The target was the late competence development protein ComFB from Gallaecimonas, or possibly one domain of it.

Target sequence: MHLSDEIHNLVERLLLDELNQSPPDLPSEEWADLCCLVLNKVQPRYVRHDVDALYYMGDGDWDNLRRQIKAAIKESLDFLTSEGARH

Starting antibody Fv, with heavy (HC) and light (LC) chains each numbered sequentially: VH: QVQLVQSGSELKKPGASVKVSCKASEYSFLTKFINWVKQAPGQGFEWMGWIFPLLGKTTYAQGFTGRFVFSLDTSVSTAYLQISSLKAEDTATYYCANVNEGAMKYWGQGTTVTVSS VL: DVVMTQTPPSLPVNPGEPASISCRSSQSILHSDGNTYLHWYLQKPGQSPQLLIYKVSNRASGVPDRFSGSGSGTDFTLKISWVEAEDVGVYFCSQVLNVPITFGGGTKLEIK

Folding the sequences together gives this model.
């Protein structure tokens, strides 16, 4: 079983979309660290079927999730850049 | 202020192909299910299926699993319906519609495809 | 497939009179989230459909309060407490719980 083909985290998909539209000022090798920090800050939204997103997510829910992801990106970037400066 | 703007109506011969476009005017394109709905002249609606851009996943109703293809161009917020090997029975108005909170709230203006010899 | 049976197919009404349209689903359309995904649309002559009522009884934005929806189980009703000339068109019920999404056959409302 390939789990990534069977279930999807909507937060991960929106995070990737946000990073591609607004690439962070980080070396590309640090993007994985950024993503880990963000995904640990934002409650996951797993779906097995795309229709589940249809029922559980209205426009307000999508907007709120994007806002949470943007805030988590900012916090995680601040952490990564502060930690790097210390070391 | 969601708008779905479809391409113009078309007159085709049997055996030809058509590609109908549906351009969304809003930045929420990725999170909206794009539905395609057929309305034959003087008749009701037949759901053809949907595509969910965020997951890139398509679902076709059973009668629409062959000659009908849904696709996207996310760079221009546009969905497409392609119908190949057109038949007279494909004569209809085709709508795209966004699902919002479980209902088809926003509809395109419709694209009439007429198939005649 | 969930069959949506709509009656009557044609509804001539005098202006100012009430109107009632029935929709029956062949099976329950109650979701585990507690919502019933039954919707009503109006297609005015020459226009795209517009959403009137969603999830049985919720009026869409801009829909006058003379439109109301009700029902439970498999039996649903759209009511117009008084009909106006602008209400002319074809009314459709729809379910969005089960794939394929299905529609009722329509009710053509006409002014006598």
């Amino acid at each position: 079983m390939h789990l990534s083909d069977e279930i999807h985290n909507l937060v991960e998909r929106l995070l990737l979309d946000e990073l591609n539209q607004s690439p962070p000022d980080l070396p590309s090798e640090e993007w994985a660290d950024l993503c880990c920090l963000v995904l640990n800050k934002v409650q996951p939204r797993y779906v097995r079927h795309d229709v589940d997103a249809l029922y559980y997510m209205g426009d307000g829910d999508w907007d709120n999730l994007r806002r949470q992801i943007k805030a988590a990106i900012k916090e995680s970037l601040d952490f990564l850049t502060s930690e790097g400066a210390r070391h | 202020q969601v708008q779905l703007v479809q391409s113009g109506s078309e007159l085709k011969k049997p055996g030809a192909s058509v590609k109908v476009s549906c351009k969304a005017s809003e930045y929420s394109f990725l999170t909206k299910f794009i539905n395609w709905v057929k309305q034959a002249p003087g008749q009701g609606f037949e759901w053809m299926g949907w595509i969910f851009p965020l997951l890139g996943k398509t679902t076709y109703a059973q009668g629409f699993t062959g000659r009908f293809v849904f696709s996207l161009d996310t760079s221009v917020s546009t969905a497409y319906l392609q119908i190949s090997s057109l038949k007279a029975e494909d004569t209809a108005t085709y709508y795209c519609a966004n699902v919002n909170e479980g209902a088809m709230k926003y509809w395109g203006q419709g694209t009439t495809v007429t198939v005649s010899s | 497939d969930v069959v949506m049976t709509q009656t009557p197919p044609s509804l001539p009404v005098n202006p100012g009179e009430p109107a009632s349209i029935s929709c029956r689903s062949s099976q329950s359309i109650l979701h585990s989230d507690g919502n019933t995904y039954l919707h009503w649309y109006l297609q005015k002559p020459g226009q795209s459909p517009q959403l009137l009522i969603y999830k049985v009884s919720n009026r869409a934005s801009g829909v006058p309060d003379r439109f109301s929806g009700s029902g439970s189980g498999t039996d649903f009703t759209l009511k117009i407490s008084w009909v106006e000339a602008e209400d002319v068109g074809v009314y459709f019920c729809s379910q969005v719980l089960n794939v394929p999404i299905t529609f009722g056959g329509g009710t053509k409302l006409e002014i006598k």

All structures and binding outcomes here were computational predictions, and none was measured.

## Mutant 1

Versus the starting design, LC Leu97Gly with LC Val99Met was predicted to bind better. In CDR-L3, Gly97 gave up leucine's packing and backbone hydrogen bond to target Tyr55, while the longer Met99 just reached target Val51 and Tyr55. These light contacts did not explain the gain. The mutant became the baseline.

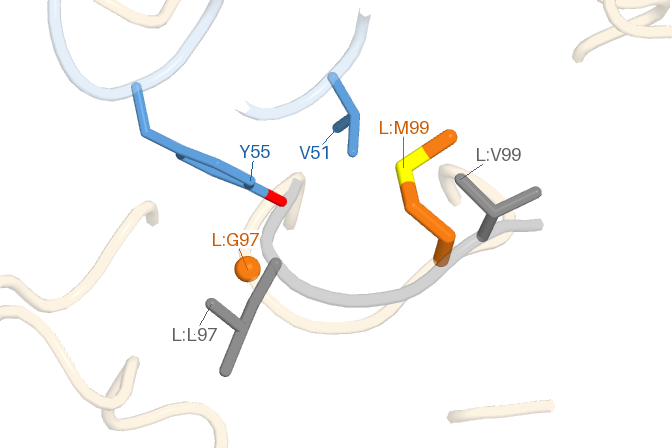
LC Leu97Gly and Val99Met beside target Val51 and Tyr55, with old side chains gray, new ones orange and target residues blue. Each close-up shows one of several predicted models, with close polar atoms joined by dashes; the text follows the consensus of the predictions, so the two can differ.

## Mutant 2

Combining HC Phe33Trp, HC Leu55Gly and LC Gly97Leu was unfavorable for predicted binding. HC Phe33 had packed against target Asp50, Val51, Ala53 and Leu54, and HC Leu55 against target His8, Arg13 and Asp50. The mutant could not be placed reliably, leaving the cause unclear.

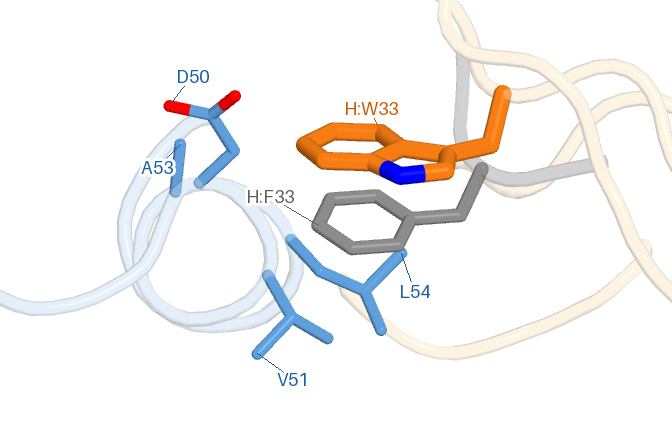
HC Phe33Trp with target Asp50, Val51, Ala53 and Leu54.

## Mutant 3

With HC Lys57Glu, LC His31Asn and LC Met99Ile, the modelled interaction was strengthened. HC Glu57 traded target His8 and Asp50 for Val51, while LC Asn31 and Ile99 grazed target Tyr56 and Asp52, respectively. The pose shifted so that target Tyr55 packed against HC Phe33 and Trp50 and hydrogen-bonded to HC Asn35. This setting suited tyrosine's ring and hydroxyl and plausibly explained the gain. All three substitutions entered the baseline.

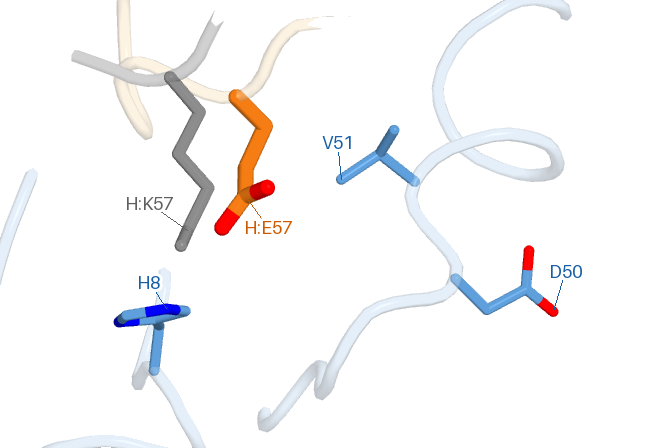
HC Lys57Glu with target His8, Asp50 and Val51.

## Mutant 4

The computed effect of HC Leu30Ile plus HC Phe33Leu on binding was unfavorable. In CDR-H1, Ile30 still packed against target Asp17, but Leu33 kept only Tyr55 and lost target Val51 and Leu54. A broad aromatic ring probably covered this hydrophobic patch better.

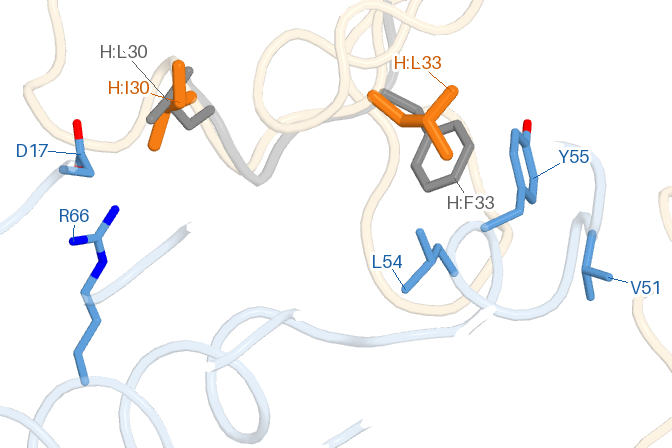
HC Phe33Leu and Leu30Ile with target Asp17, Val51, Leu54 and Tyr55.

## Mutant 5

Against the baseline, HC Thr31Arg with HC Phe33Val was expected to bind worse. Arg31 stayed on target Trp62 and added a salt bridge to target Asp17. However, the small Val33 reached only target Tyr55, and HC Leu54 lost its backbone hydrogen bond to target Arg13. These losses apparently outweighed the new charge pair.

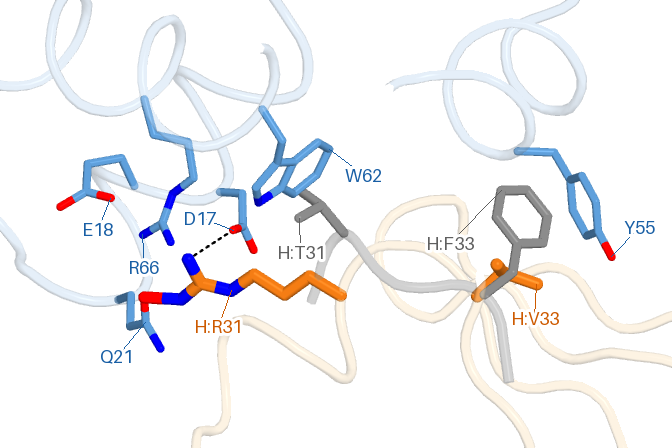
HC Thr31Arg and Phe33Val near target Asp17, Tyr55 and Trp62, with the old binder laid onto the new pose.

## Mutant 6

Together, HC Tyr27His, HC Phe33Arg and LC Gly97Asp were strongly unfavorable for predicted binding. HC Tyr27 and LC Gly97 had only brushed the target, whereas HC Phe33 had covered a hydrophobic patch. A charge there may have been costly, but no trustworthy pose emerged to support this.

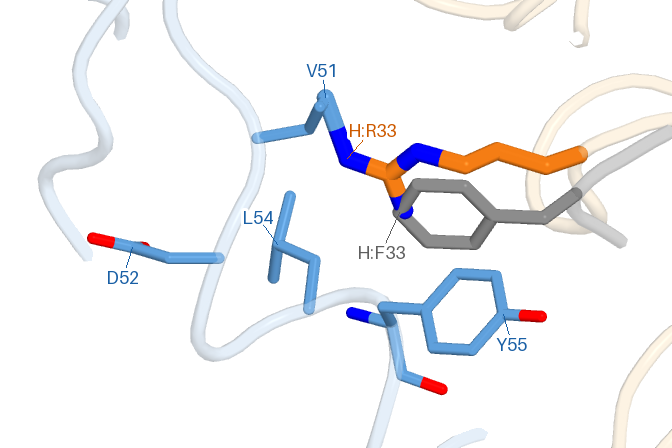
HC Phe33Arg with target Val51, Asp52, Leu54 and Tyr55.

## Mutant 7

In the mutant carrying HC Leu54Ile and HC Glu101Asn, the modelled interaction was greatly weakened. Ile54 in CDR-H2 kept leucine's contacts with target Arg13, Leu14 and Trp62, but Asn101 in CDR-H3 lost the backbone hydrogen bond to target Met57. The pose shifted, separating target Tyr55 from HC Phe33 and Asn35, which likely contributed.

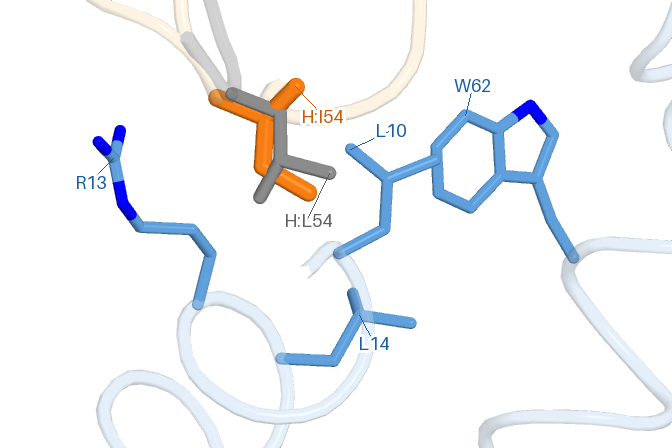
HC Leu54Ile with target Leu10, Arg13, Leu14 and Trp62.

## Mutant 8

The computed effect of HC Gly102Arg plus LC Gly97Arg on binding was strongly unfavorable. Both arginines hydrogen-bonded to target Tyr56, but the backbone bond from HC residue 102 to target Tyr55 disappeared. So did the bonds from HC Asn35, Asn100 and Glu101 to target Tyr55, Asp59 and Met57, respectively. The added bulk probably prevented a close backbone approach.

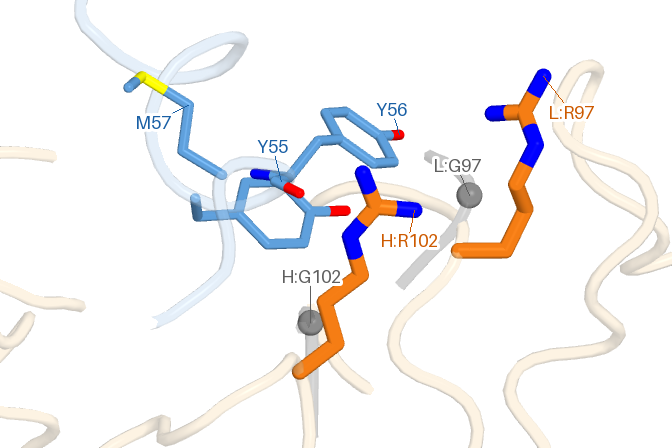
HC Gly102Arg and LC Gly97Arg with target Tyr55, Tyr56 and Met57.

## Mutant 9

Versus the baseline, HC Leu55Phe with LC Ile99Thr was predicted to bind about equally well. HC Phe55 packed against target His8, Leu10 and Arg13 as leucine had, suggesting room for a ring. LC Thr99 lost only a marginal contact with target Asp52. Neither was kept.

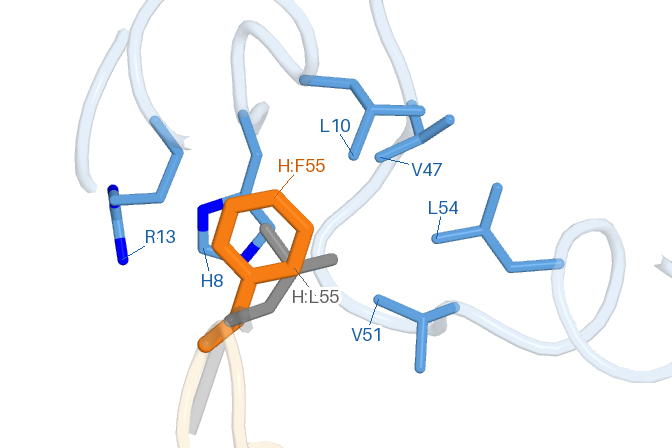
HC Leu55Phe with target His8, Leu10 and Arg13.

## Mutant 10

Pairing HC Leu30Pro with HC Leu54Tyr was strongly unfavorable for modelled binding. Pro30 lost its hold on target Asp17. Tyr54 hydrogen-bonded to that aspartate but no longer packed against target Trp62. The larger, more polar side chain may have fitted poorly, or proline may have distorted CDR-H1.

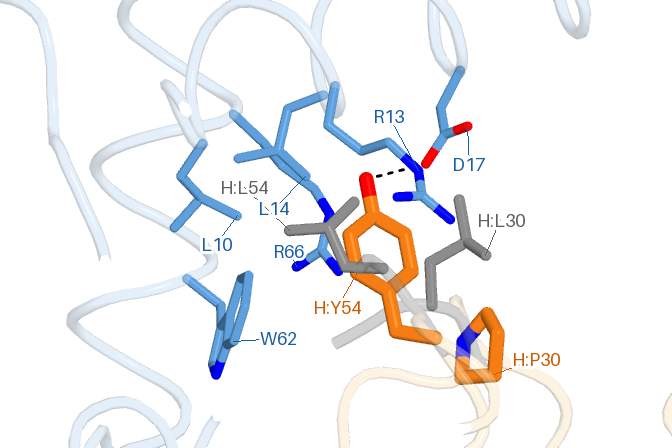
HC Leu54Tyr and Leu30Pro with target Arg13, Leu14, Asp17 and Trp62.

## Mutant 11

With HC Leu54Val and LC Tyr37Leu, the predicted interaction was greatly weakened. HC Val54 stayed on target Arg13 and Leu14 and exchanged Trp62 for Leu10, while LC Leu37 in CDR-L1 still met target Tyr56. Both smaller side chains may have packed less fully, though the contacts hardly explained so large a drop.

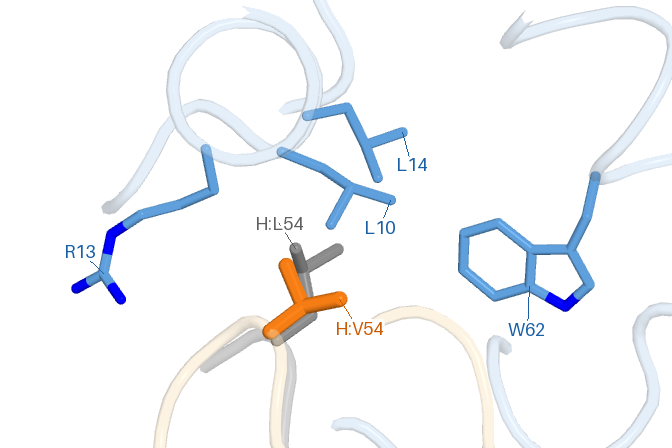
HC Leu54Val with target Leu10, Arg13, Leu14 and Trp62.

## Mutant 12

The computed effect of HC Val99Leu, LC Asn31Trp and LC Tyr37Met on binding was strongly unfavorable. HC Leu99 moved from target Tyr55 to Leu54, LC Trp31 packed against both, and LC Met37 lost target Tyr56. As in mutant 7, the pose shifted and target Tyr55 left HC Phe33 and Asn35, perhaps crowded out by the larger side chains.

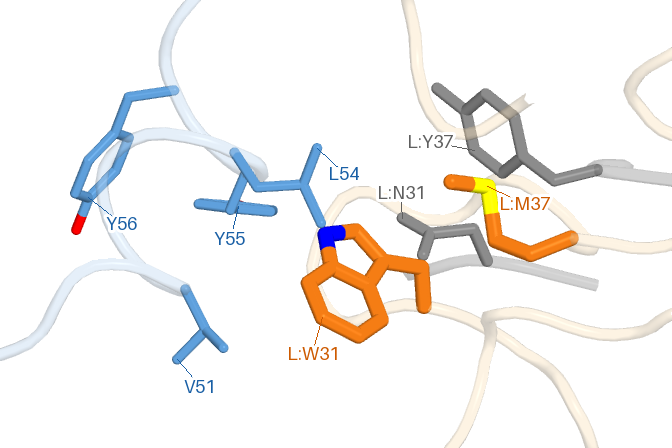
LC Asn31Trp and Tyr37Met with target Val51, Leu54, Tyr55 and Tyr56.

## Mutant 13

Against the baseline, HC Thr31Asp with HC Leu55Tyr was expected to bind about as well. Asp31 added a salt bridge to target Arg66 and a backbone hydrogen bond to target Trp62. Tyr55 on the HC hydrogen-bonded to target His8 and exchanged target Leu10 for Val51. Packing lost at HC Leu30, Phe33 and Glu57 may have offset these polar gains. The baseline stayed.

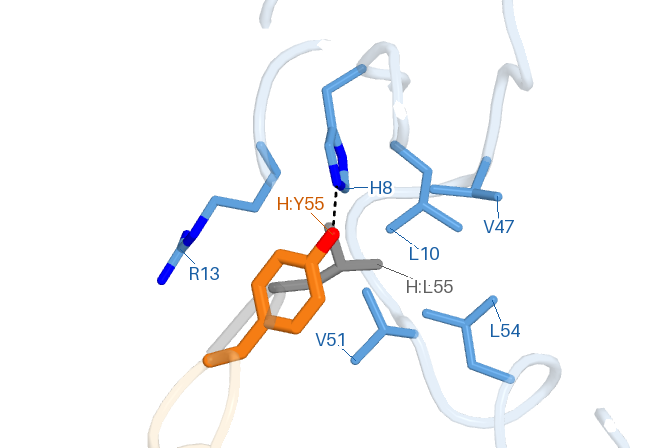
HC Leu55Tyr with target His8, Leu10, Arg13 and Val51.

## Mutant 14

Combining HC Glu57Lys with LC Ile101Pro was favorable for predicted binding. The restored HC Lys57 packed against target Val51 as glutamate had, so this contact tolerated either charge. LC Pro101 lost a faint contact with target Tyr55, while LC Ile99 settled against target Asp52. Proline may have stiffened CDR-L3, but its contribution was not isolated. This became the baseline.

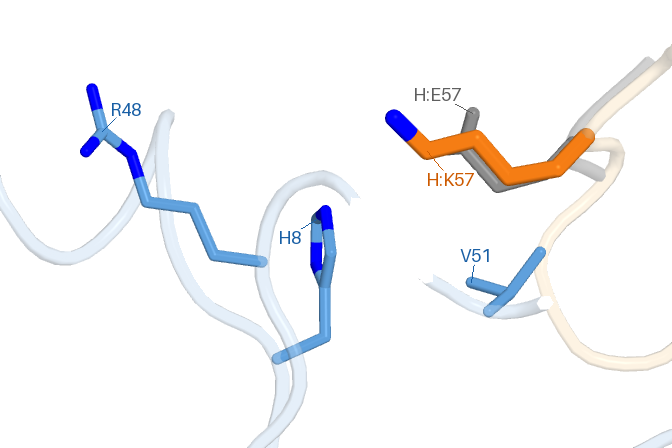
HC Glu57Lys with target His8, Arg48 and Val51.

## Mutant 15

With HC Leu30Phe, HC Leu54Glu and LC Asn31Ser, the modelled interaction was greatly weakened. HC Phe30 lost target Asp17. HC Glu54 stopped packing against target Arg13 and brought a negative charge near Asp17, probably causing repulsion. The shorter LC Ser31 lost the packing and hydrogen bond that asparagine now made with target Tyr56.

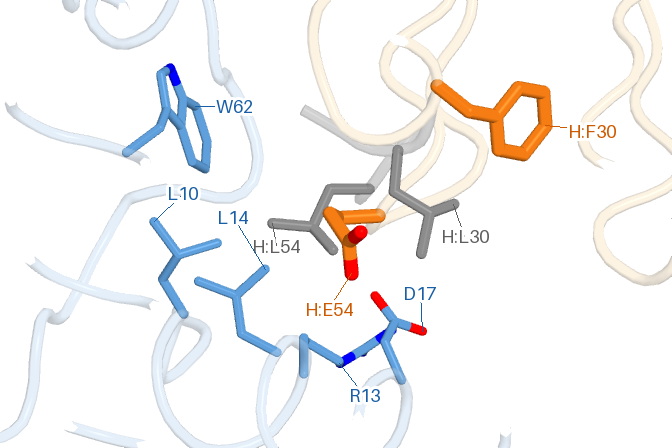
HC Leu54Glu and Leu30Phe with target Arg13, Leu14 and Asp17.

## Mutant 16

The computed effect of HC Thr31Ser plus HC Leu54Ile on binding was unfavorable. Ser31 still met target Trp62, and Ile54 kept target Arg13 and Leu14 while adding Leu10. The contacts gave no clear reason, although this second decline with isoleucine hinted that leucine's shape mattered.

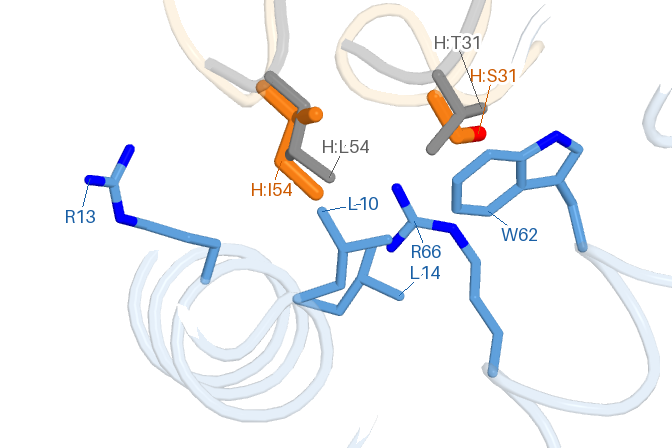
HC Leu54Ile and Thr31Ser with target Leu10, Arg13, Leu14 and Trp62.

## Mutant 17

Versus the baseline, HC Leu30Met, Thr31Pro and Phe52Asp together were predicted to bind far worse. Met30 kept target Asp17, and Pro31 packed against target Leu14 and Trp62. HC Asp52 formed a salt bridge to target Arg13 but gave up the ring's packing on target Leu54 and Trp62. That loss may have driven the accompanying pose shift, which broke the hydrogen bonds from HC Asn35 to target Tyr55 and from HC Leu54 to target Arg13.

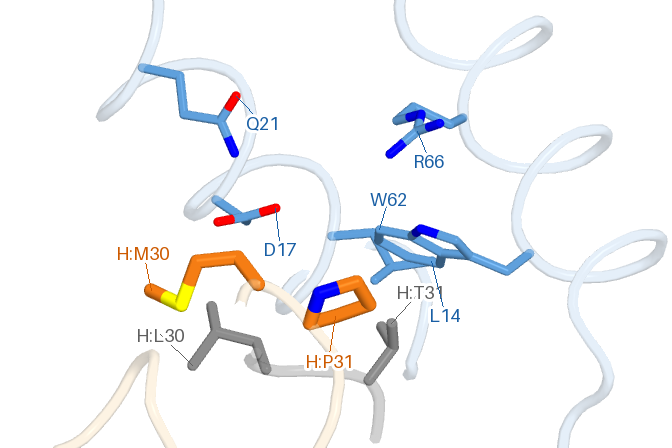
HC Thr31Pro and Leu30Met with target Leu14, Asp17 and Trp62.

## Final design and target preferences

Mutant 14 was the best overall, with a confidently modelled interface and far better predicted binding than the start. Its net substitutions were LC His31Asn, Leu97Gly, Val99Ile and Ile101Pro.

Final sequence: VH: QVQLVQSGSELKKPGASVKVSCKASEYSFLTKFINWVKQAPGQGFEWMGWIFPLLGKTTYAQGFTGRFVFSLDTSVSTAYLQISSLKAEDTATYYCANVNEGAMKYWGQGTTVTVSS VL: DVVMTQTPPSLPVNPGEPASISCRSSQSILNSDGNTYLHWYLQKPGQSPQLLIYKVSNRASGVPDRFSGSGSGTDFTLKISWVEAEDVGVYFCSQVGNIPPTFGGGTKLEIK

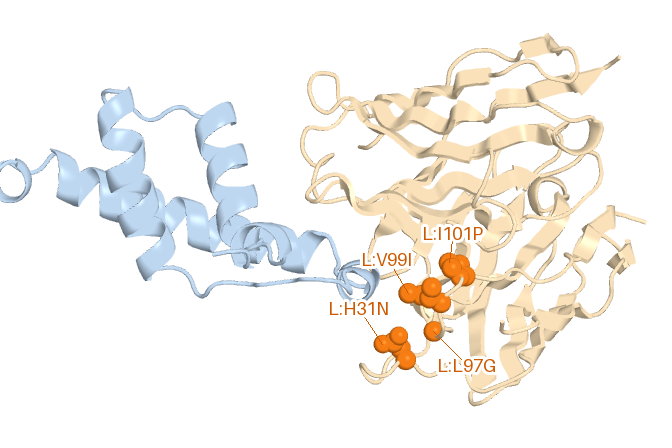
The final complex, with the target pale blue, the binder pale orange and side chains that differ from the start as orange spheres.

Since substitutions always came in groups, preferences at single positions were inferred. The predictions favored enclosing target Tyr55 with aromatic HC Phe33 and Trp50, small hydrophobic HC Val99 and hydrogen-bonding HC Asn35. They favored keeping HC Asn100, Glu101 and Gly102 against the target backbone, LC Asn31, Tyr37 and Val96 around target Tyr56, and a small residue at LC 97.

On the target's helices, the models preferred leucine at HC 54 against Arg13 and Leu14, and an aromatic HC 52 against target Leu54 and Trp62. HC 55 tolerated leucine, phenylalanine or tyrosine.

Every mutant that replaced HC Phe33 or Leu54 had weaker predicted binding. The predictions also argued against arginines in place of HC Gly102 and LC Gly97, negative charge beside target Asp17, and salt bridges gained at the expense of hydrophobic packing.